Client: The target is an RCC1 repeat-containing protein from Rhizobium meliloti.

Target sequence: MNSGEVRCWGVGRAGQLGNGGTSFSSTPVVATGVSNAVQVSAMNDFTCALTQAGAVMCWGTGYGATPAVVPGLESGVSAITTGHAASNLCVIMQNGGVKCKGNGTAGQLGNGQNKSLNVMVDVIGLEAPAISLSTSLASSCVVLSNGKTLCWGNNGNGRLGVGDTANRNVPTPVVLP

Starting minibinder: SREVVAVPAPGASPAALERFRELWRALGLGDPDPEEEHRAIVVPRGSFTPEEARDFFLVELER

Folding the sequences together gives this model.
């Protein structure tokens, strides 16, 4: 592992370059204060880094233009999710738990509520450690160490695979035909 | 070799989104799902011209 620095460039209007500013940059700039990062994740208009110490730092929309540790994620994080347009942040904890923050009006936080929250909250009802987590625009699925797959969030087209089209605010076992 | 995470910016031009779809297919990921058009992808550094990069946010982790 070298320095574990993160460098950003391109569009920065939301502060997602992490250099304290919002200007476009044609060349890489250092995300201020991020070191020993082992994973970087770029969401819609914010960026997060997981450090070797198990902390998550984020910057951009909702976090400010300068990287800072996310409250509740000061240690113990194993992975952050990637690759979606939603504003949510979800992580796998080293103890196998899952935490999420953000839009929750379709149950996307998996905490038994249909409310958006600006703090990290536990995804409830996981009977075994999470080993992988995938997140789409408005839903999530987790694979547990016991081999089960559970999904939650928006289910308007039956996308959760749980046997109906009703949203789920608690992880629910997938049902195969 | 150096790789970067690339995300189309909100409001990216139709040309930039088509470029993103080309890269998506070149990575072997199949046909893009409209719900995943703004998903982050990992591409070689230099995959975008400077003009194309004006519609993207780019990030790399020094390894």
């Amino acid at each position: 592992m070298n320095s574990g620095e993160v460098r950003c460039w391109g569009v920065g209007r939301a502060g997602q370059l992490g250099n304290g500013g919002t200007s476009f940059s044609s060349t890489p700039v250092v995300a201020t204060g991020v070191s020993n990062a082992v994973q970087v994740s770029a969401m819609n208009d914010f960026t997060c880094a997981l450090t070797q110490a198990g902390a998550v730092m984020c910057w951009g929309t909702g976090y400010g233009a300068t990287p800072a540790v996310v409250p509740g994620l000061e240690s113990g994080v194993s992975a952050i999710t990637t690759g979606h347009a939603a504003s949510n942040l979800c992580v796998i904890m080293q103890n196998g738990g899952v935490k999420c923050k953000g839009n929750g009006t379709a149950g996307q936080l998996g905490n038994g509520q249909n409310k958006s929250l600006n703090v990290m909250v536990d995804v409830i009802g996981l009977e075994a450690p999470a080993i992988s987590l995938s997140t789409s625009l408005a839903s999530s699925c987790v694979v547990l160490s016991n081999g089960k797959t559970l999904c939650w969030g928006n289910n308007g087209n039956g996308r959760l695979g749980v046997g109906d089209t009703a949203n789920r605010n608690v992880p629910t076992p997938v049902v195969l035909p | 070799s150096r790789e970067v995470v690339a995300v189309p910016a909100p409001g990216a031009s139709p040309a930039a989104l088509e470029r993103f779809r080309e890269l998506w297919r070149a990575l072997g990921l199949g046909d893009p799902d409209p719900e995943e058009e703004h998903r982050a992808i990992v591409v070689p550094r230099g995959s975008f011209t400077p003009e194309e990069a004006r519609d993207f946010f780019l990030v790399e982790l020094e390894r």

Consultant: Every structure and outcome here is a model prediction, so experiments could show something different.

Client: Where does a mutant with R to F at position 39 and L to A at position 58 land relative to the starting design?

Consultant: Far below it, with no reliable bound structure predicted. The binder's loop residue R39 only grazes target H84, while L58, in its third strand, packs against target W9 and shares a backbone hydrogen bond with it. Alanine may leave that ring poorly covered, but either mutation could be responsible.

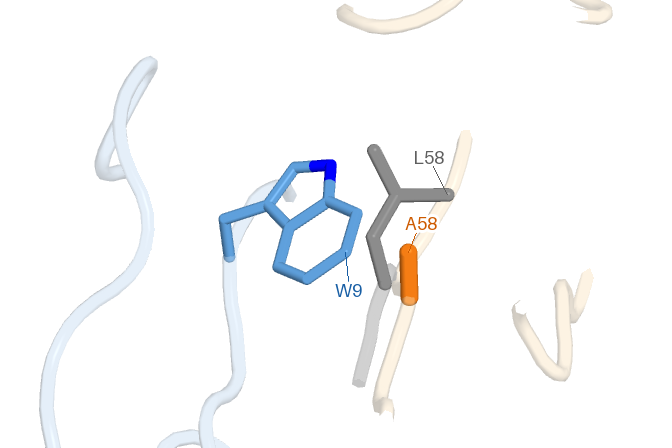
L to A at position 58 beside target W9, with the old side chain gray, the new one orange and target residues blue. Dashes in these pictures mark polar contacts in a single prediction; a bond that most other predictions lack is treated as absent in the text.

Client: Could L to I at position 58 give the binder a tighter hold?

Consultant: No, the predicted hold stays similar. Isoleucine keeps both the backbone bond and the packing with target W9, so the ring seems to accept either shape of this hydrophobic side chain. The starting design remains the running best.

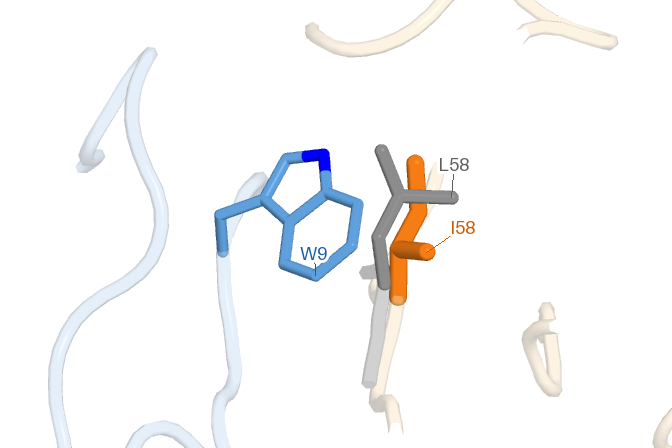
L to I at position 58, beside target W9.

Client: If we introduce V to Q at position 7 and L to K at position 61, should we expect improvement?

Consultant: No, expect a large decline. In the binder's first strand, position 7 trades packing on target A42 for a hydrogen bond to the backbone of target M43. In the third, K61 keeps target A37 and V38 but loses G4 and Q39. Both mutations put polar groups where hydrophobic ones packed, a plausible cost that I can't divide between them.

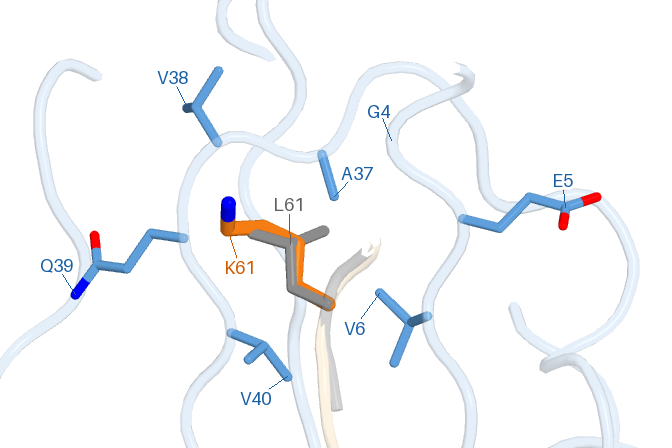
L to K at position 61, near target G4, A37, V38 and Q39.

Client: With R to H at position 54 and E to Y at position 62, is binding stronger or weaker?

Consultant: Neither; it is predicted to be about equal. H54, in the binder's second helix, still rests on target F24. At the end of the third strand, Y62 gives up a salt bridge to target R7, but escapes the like charge of target E5 and packs on M1 and N2. Those effects may cancel.

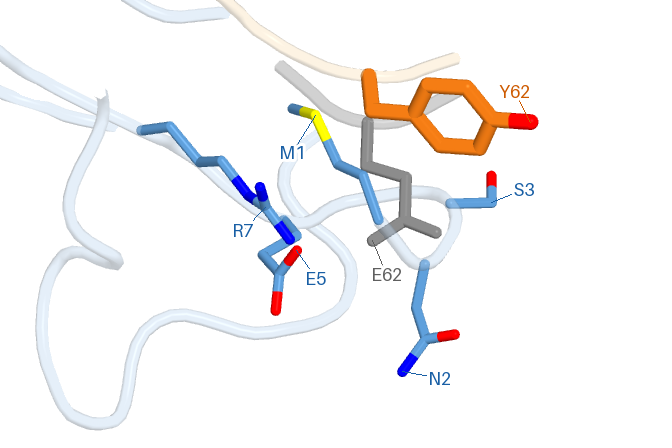
E to Y at position 62, near target M1, N2, E5 and R7.

Client: Where does R to L at position 45 land against the running best?

Consultant: Below it, in the predictions. This binder loop position goes from brushing target P28 to packing on W9, yet binder L61 loses target G4, V38 and Q39. The new contact apparently fails to make up for losses elsewhere.

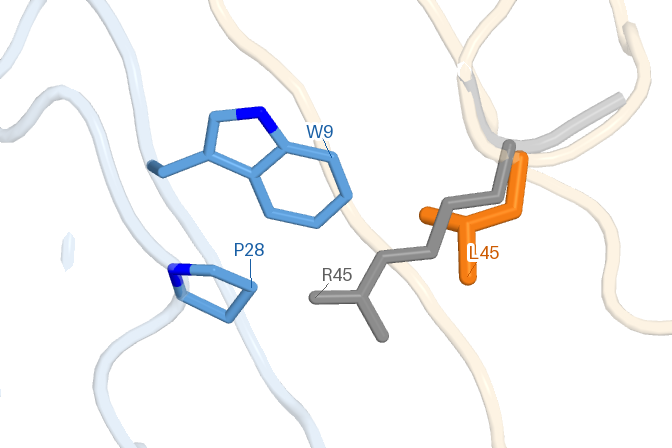
R to L at position 45, near target W9 and P28.

Client: Could A to V at position 40 tighten the hold?

Consultant: No, the modelled hold is much the same. Like alanine, valine in this loop hardly reaches target A42, so its extra bulk adds little. The salt bridge from binder E35 to target R159 disappears without evident cost.

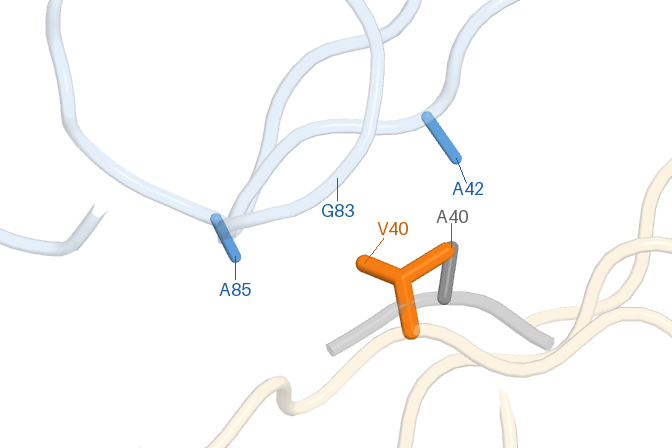
A to V at position 40, near target A42, G83 and A85.

Client: Should we expect improvement from R to K at position 54 with E to F at position 62?

Consultant: No, expect no meaningful change. K54 maintains the contact with target F24, and F62 replaces the salt bridge to target R7 with packing on N2, while staying against E5. As with tyrosine, an aromatic ring here brings no net gain alongside its partner mutation.

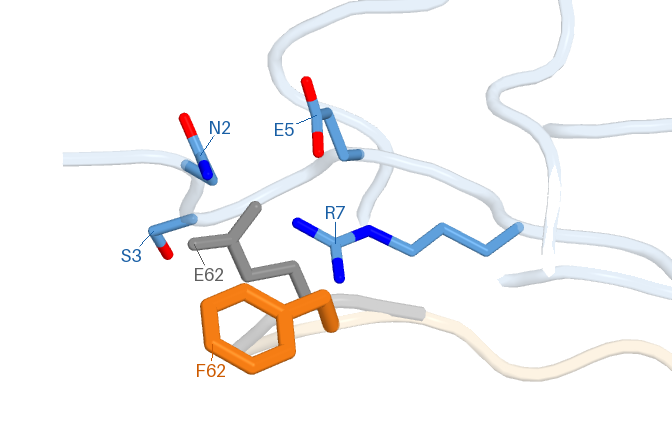
E to F at position 62, near target N2, E5 and R7.

Client: Is binding stronger or weaker with F to L at position 57?

Consultant: Stronger, by prediction, and this mutant becomes the running best. In the binder's third strand, F57 contacts target C8, Q16, L17, A42 and T47, whereas leucine retains only Q16. However, binder P10 now meets target D45, V59 meets T47, and L61 meets V40. I infer that the smaller side chain lets the rest of the binder settle more snugly.

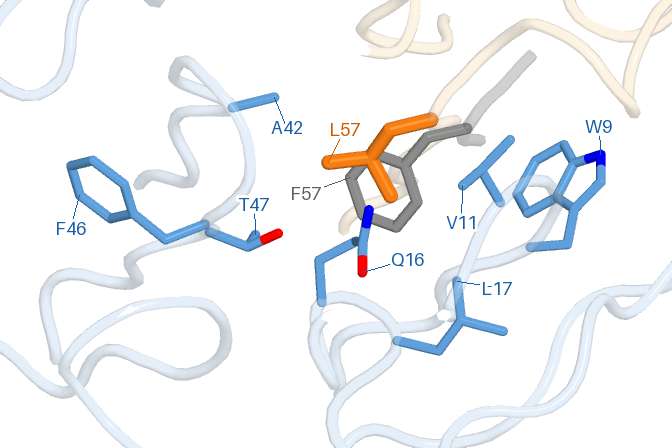
F to L at position 57, near target Q16, L17, A42 and T47.

Client: Where does R to A at position 54 land?

Consultant: It is predicted to fall below the running best. Arginine lies against target F24, while alanine only skims F24 and V11. Histidine and lysine both preserved that packing, which suggests the helix needs a side chain large enough to reach the ring.

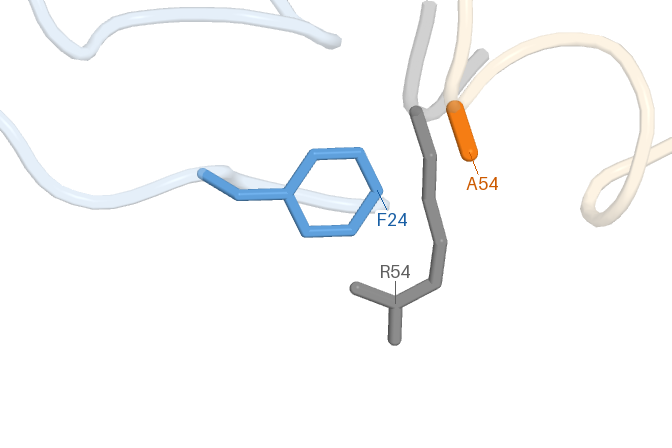
R to A at position 54, beside target F24.

Client: Could A to D at position 9 and E to D at position 36 give a tighter hold?

Consultant: No, the computed hold stays similar. Both are binder loop positions. D9 keeps its contact with target V11 and adds a salt bridge to R13, but the shorter D36 lets go of target S136, and binder P10 loses target D45. The new charge pair may merely offset those losses.

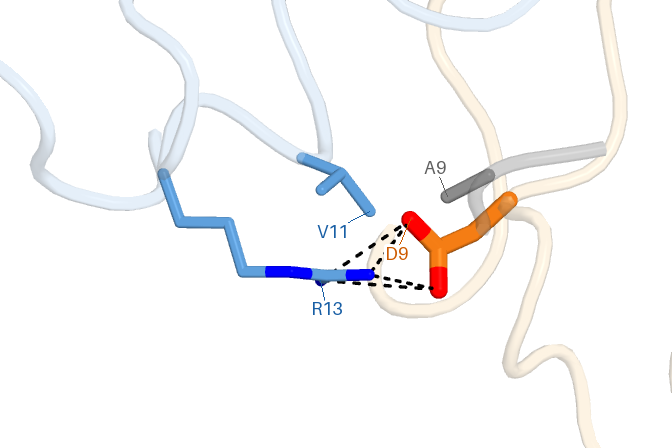
A to D at position 9, near target V11 and R13.

Client: If we introduce R to W at position 45 and E to L at position 62, should the binder improve?

Consultant: Yes, improvement is expected, and both mutations enter the running best. Where arginine only brushed target P28, the broad ring of W45 packs on both P28 and W9. L62 loses the salt bridge to target R7 but lies against N2, E5 and R7, keeping its backbone bonds to G4 and E5. Wider nonpolar contact may explain the gain, though neither mutation can take sole credit.

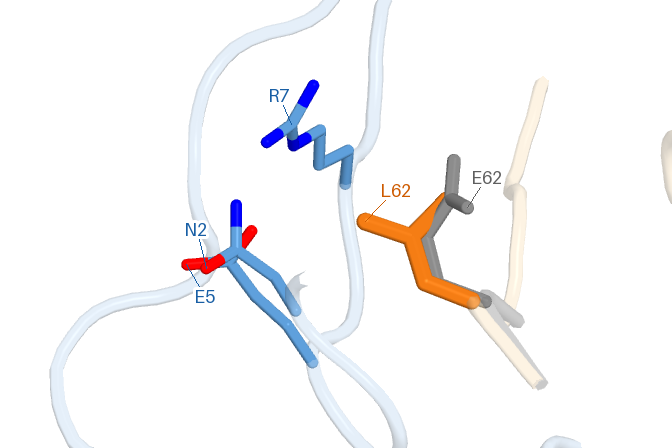
E to L at position 62, near target N2, E5 and R7.

Client: Stronger or weaker with V to A at position 59?

Consultant: Much weaker in the predictions, with no trustworthy bound arrangement. From the binder's third strand, V59 nestles against target C8, V40 and T47. Removing its methyl branches probably leaves a gap at a central anchor, and this mutation alone accounts for the drop.

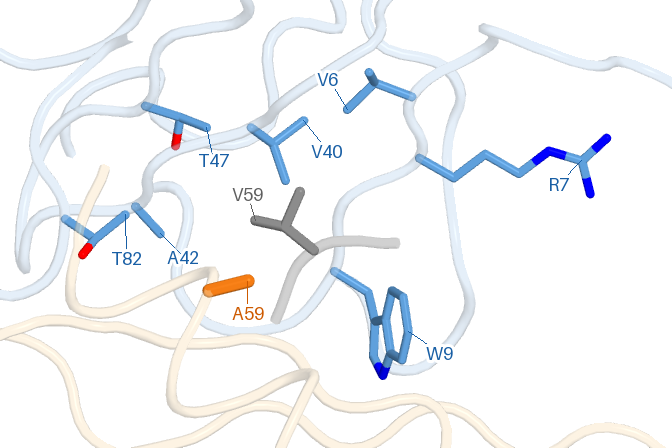
V to A at position 59, overlaid on the earlier design's pose, near target V40, A42 and T47.

Client: Where does P to R at position 10 land?

Consultant: On par with the running best, as modelled. This binder loop exchanges proline's packing on target N44 and D45 for a salt bridge to D45 and a backbone hydrogen bond to target R13. Exposed polar contacts compete with water, which may explain the even trade.

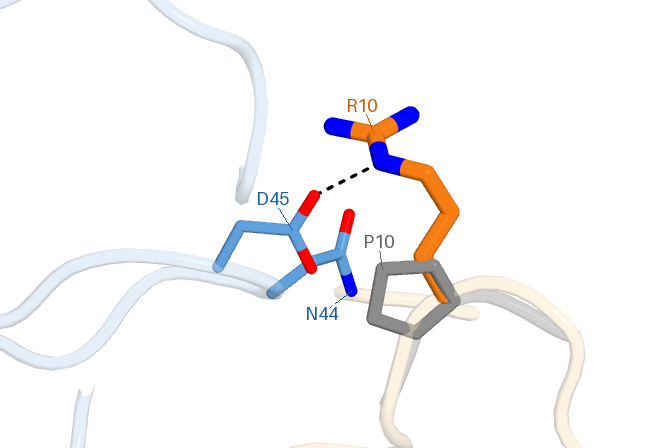
P to R at position 10, near target N44 and D45.

Client: Could L to F at position 58 with L to E at position 62 tighten the hold?

Consultant: No, a looser hold is predicted. F58 keeps leucine's contacts with target W9. E62 regains the salt bridge to target R7 but sheds the packing on N2, E5 and R7, and binder V7 loses target A42, M43 and N44. That fits a preference for leucine at 62, although the bulkier F58 could also be the cause.

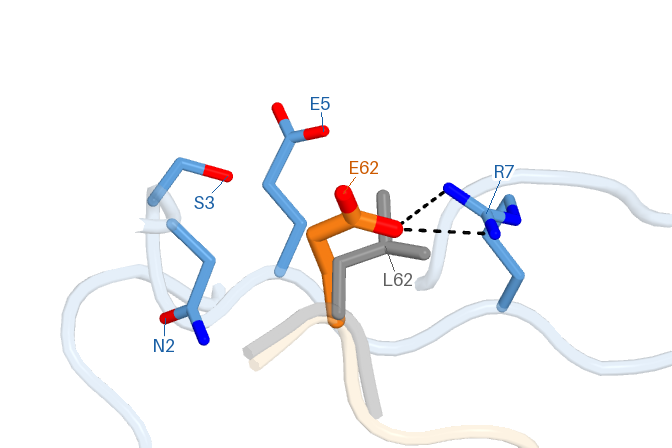
L to E at position 62, near target N2, E5 and R7.

Client: Should we expect improvement from V to I at position 7?

Consultant: No, expect little change. Isoleucine stays on target A42 and M43 and swaps N44 for H84. This patch appears to accommodate either branched hydrophobic residue.

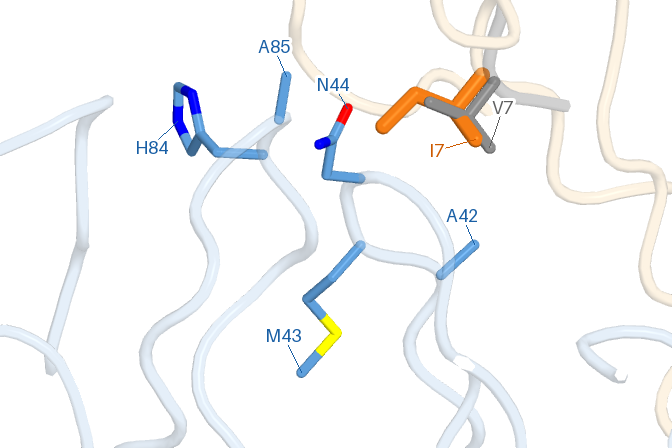
V to I at position 7, near target A42, M43, N44 and H84.

Client: Stronger or weaker with V to M at position 5 and E to D at position 60?

Consultant: Predicted binding is far weaker. In the binder's first strand, V5 has only glancing contact with target V40 and A42, while methionine presses on S41 and A42. In the third, D60 keeps the backbone bond to target R7 and the packing on W9. Binder V7, V59 and L61 each lose a contact, so methionine may be wedging the surfaces apart, but the shorter acid could contribute too.

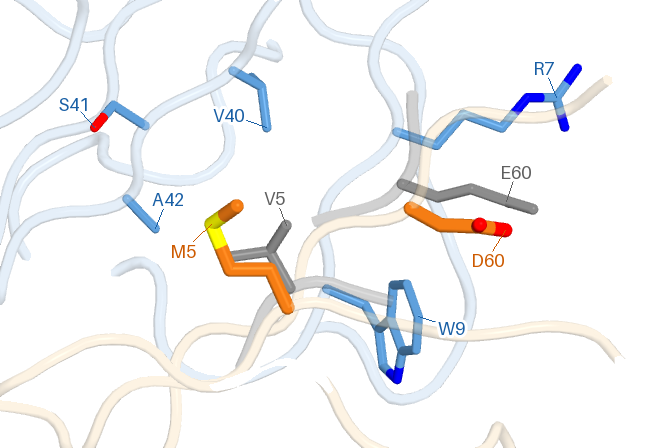
V to M at position 5 and E to D at position 60, near target R7, W9, S41 and A42.

Client: Where does A to I at position 40 land?

Consultant: Below the running best, according to the model. Isoleucine turns faint contacts with target A42 and G83 into firm packing, but binder V7 comes away from target A42, M43 and N44. Valine was tolerated in the starting design, so the larger isoleucine may crowd out a useful neighbor.

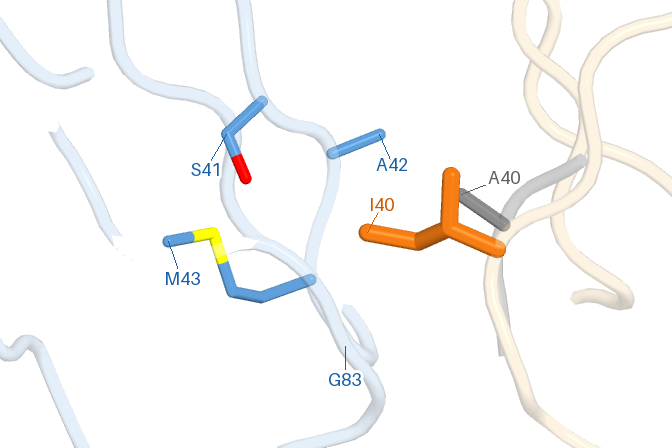
A to I at position 40, near target A42, M43 and G83.

Client: Could F to Y at position 56 and L to Y at position 61 give a tighter hold?

Consultant: No, the computed hold is looser. In the third strand, Y56 keeps the backbone bond to target V11. Y61 gains target V6 but loses G4 and A37, while binder V59 slips off target T47 and L62 off E5 and R7. The ring at 61 may displace the strand, though its effect isn't isolated.

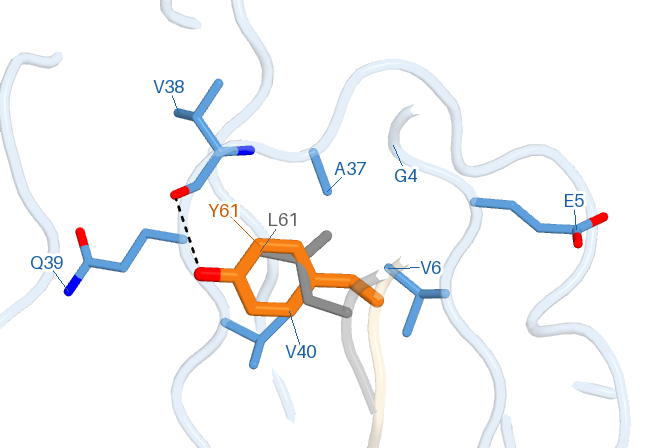
L to Y at position 61, near target G4, V6, A37 and V40.

Client: If we introduce W to Y at position 45, should the binder improve?

Consultant: No, expect no meaningful change, so tryptophan stays. Tyrosine also spans target W9 and P28, suggesting that either aromatic ring suits this surface.

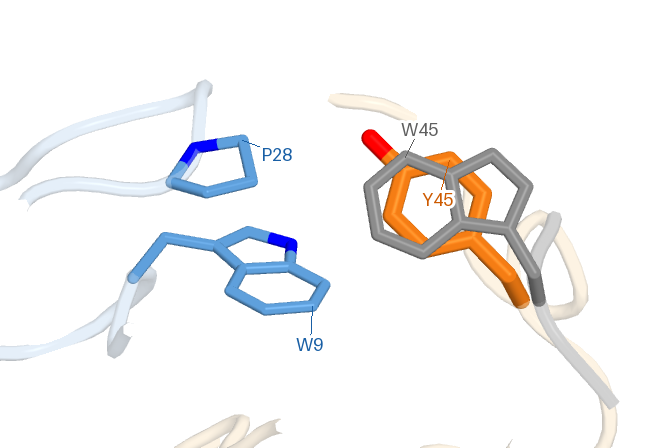
W to Y at position 45, near target W9 and P28.

Client: Which design is best overall?

Consultant: The one with R to W at position 45, F to L at position 57 and E to L at position 62. It is predicted to bind far better than the start, with a confidently modelled interface.

Final sequence: SREVVAVPAPGASPAALERFRELWRALGLGDPDPEEEHRAIVVPWGSFTPEEARDFLLVELLR

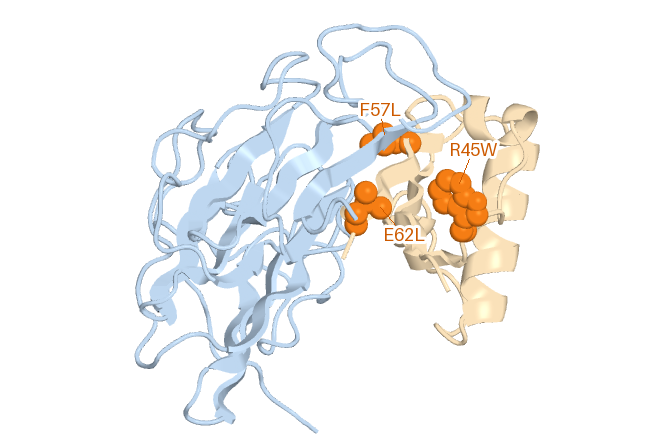
The final complex, with the target pale blue, the binder pale orange and side chains that differ from the start as orange spheres.

Client: What does this target want from a binder?

Consultant: The predictions favor a strand, binder positions 56 to 62, whose backbone pairs with target G4, E5, R7, W9 and V11. Along it they favor leucine over phenylalanine at 57, leucine or isoleucine at 58, valine at 59 and, less certainly, glutamate at 60 and leucine at 61 and 62. Around it they favor an aromatic ring at 45 against target W9 and P28, valine or isoleucine at 7, and enough reach at 54 to cover target F24.

They argue against alanine at binder positions 54 and 59, isoleucine at 40 and leucine at 45. Paired mutations also cast doubt on alanine at 58, methionine at 5, glutamine at 7, and lysine or tyrosine at 61. Added salt bridges bring no clear predicted gain, and a new contact tends not to pay when it dislodges existing packing.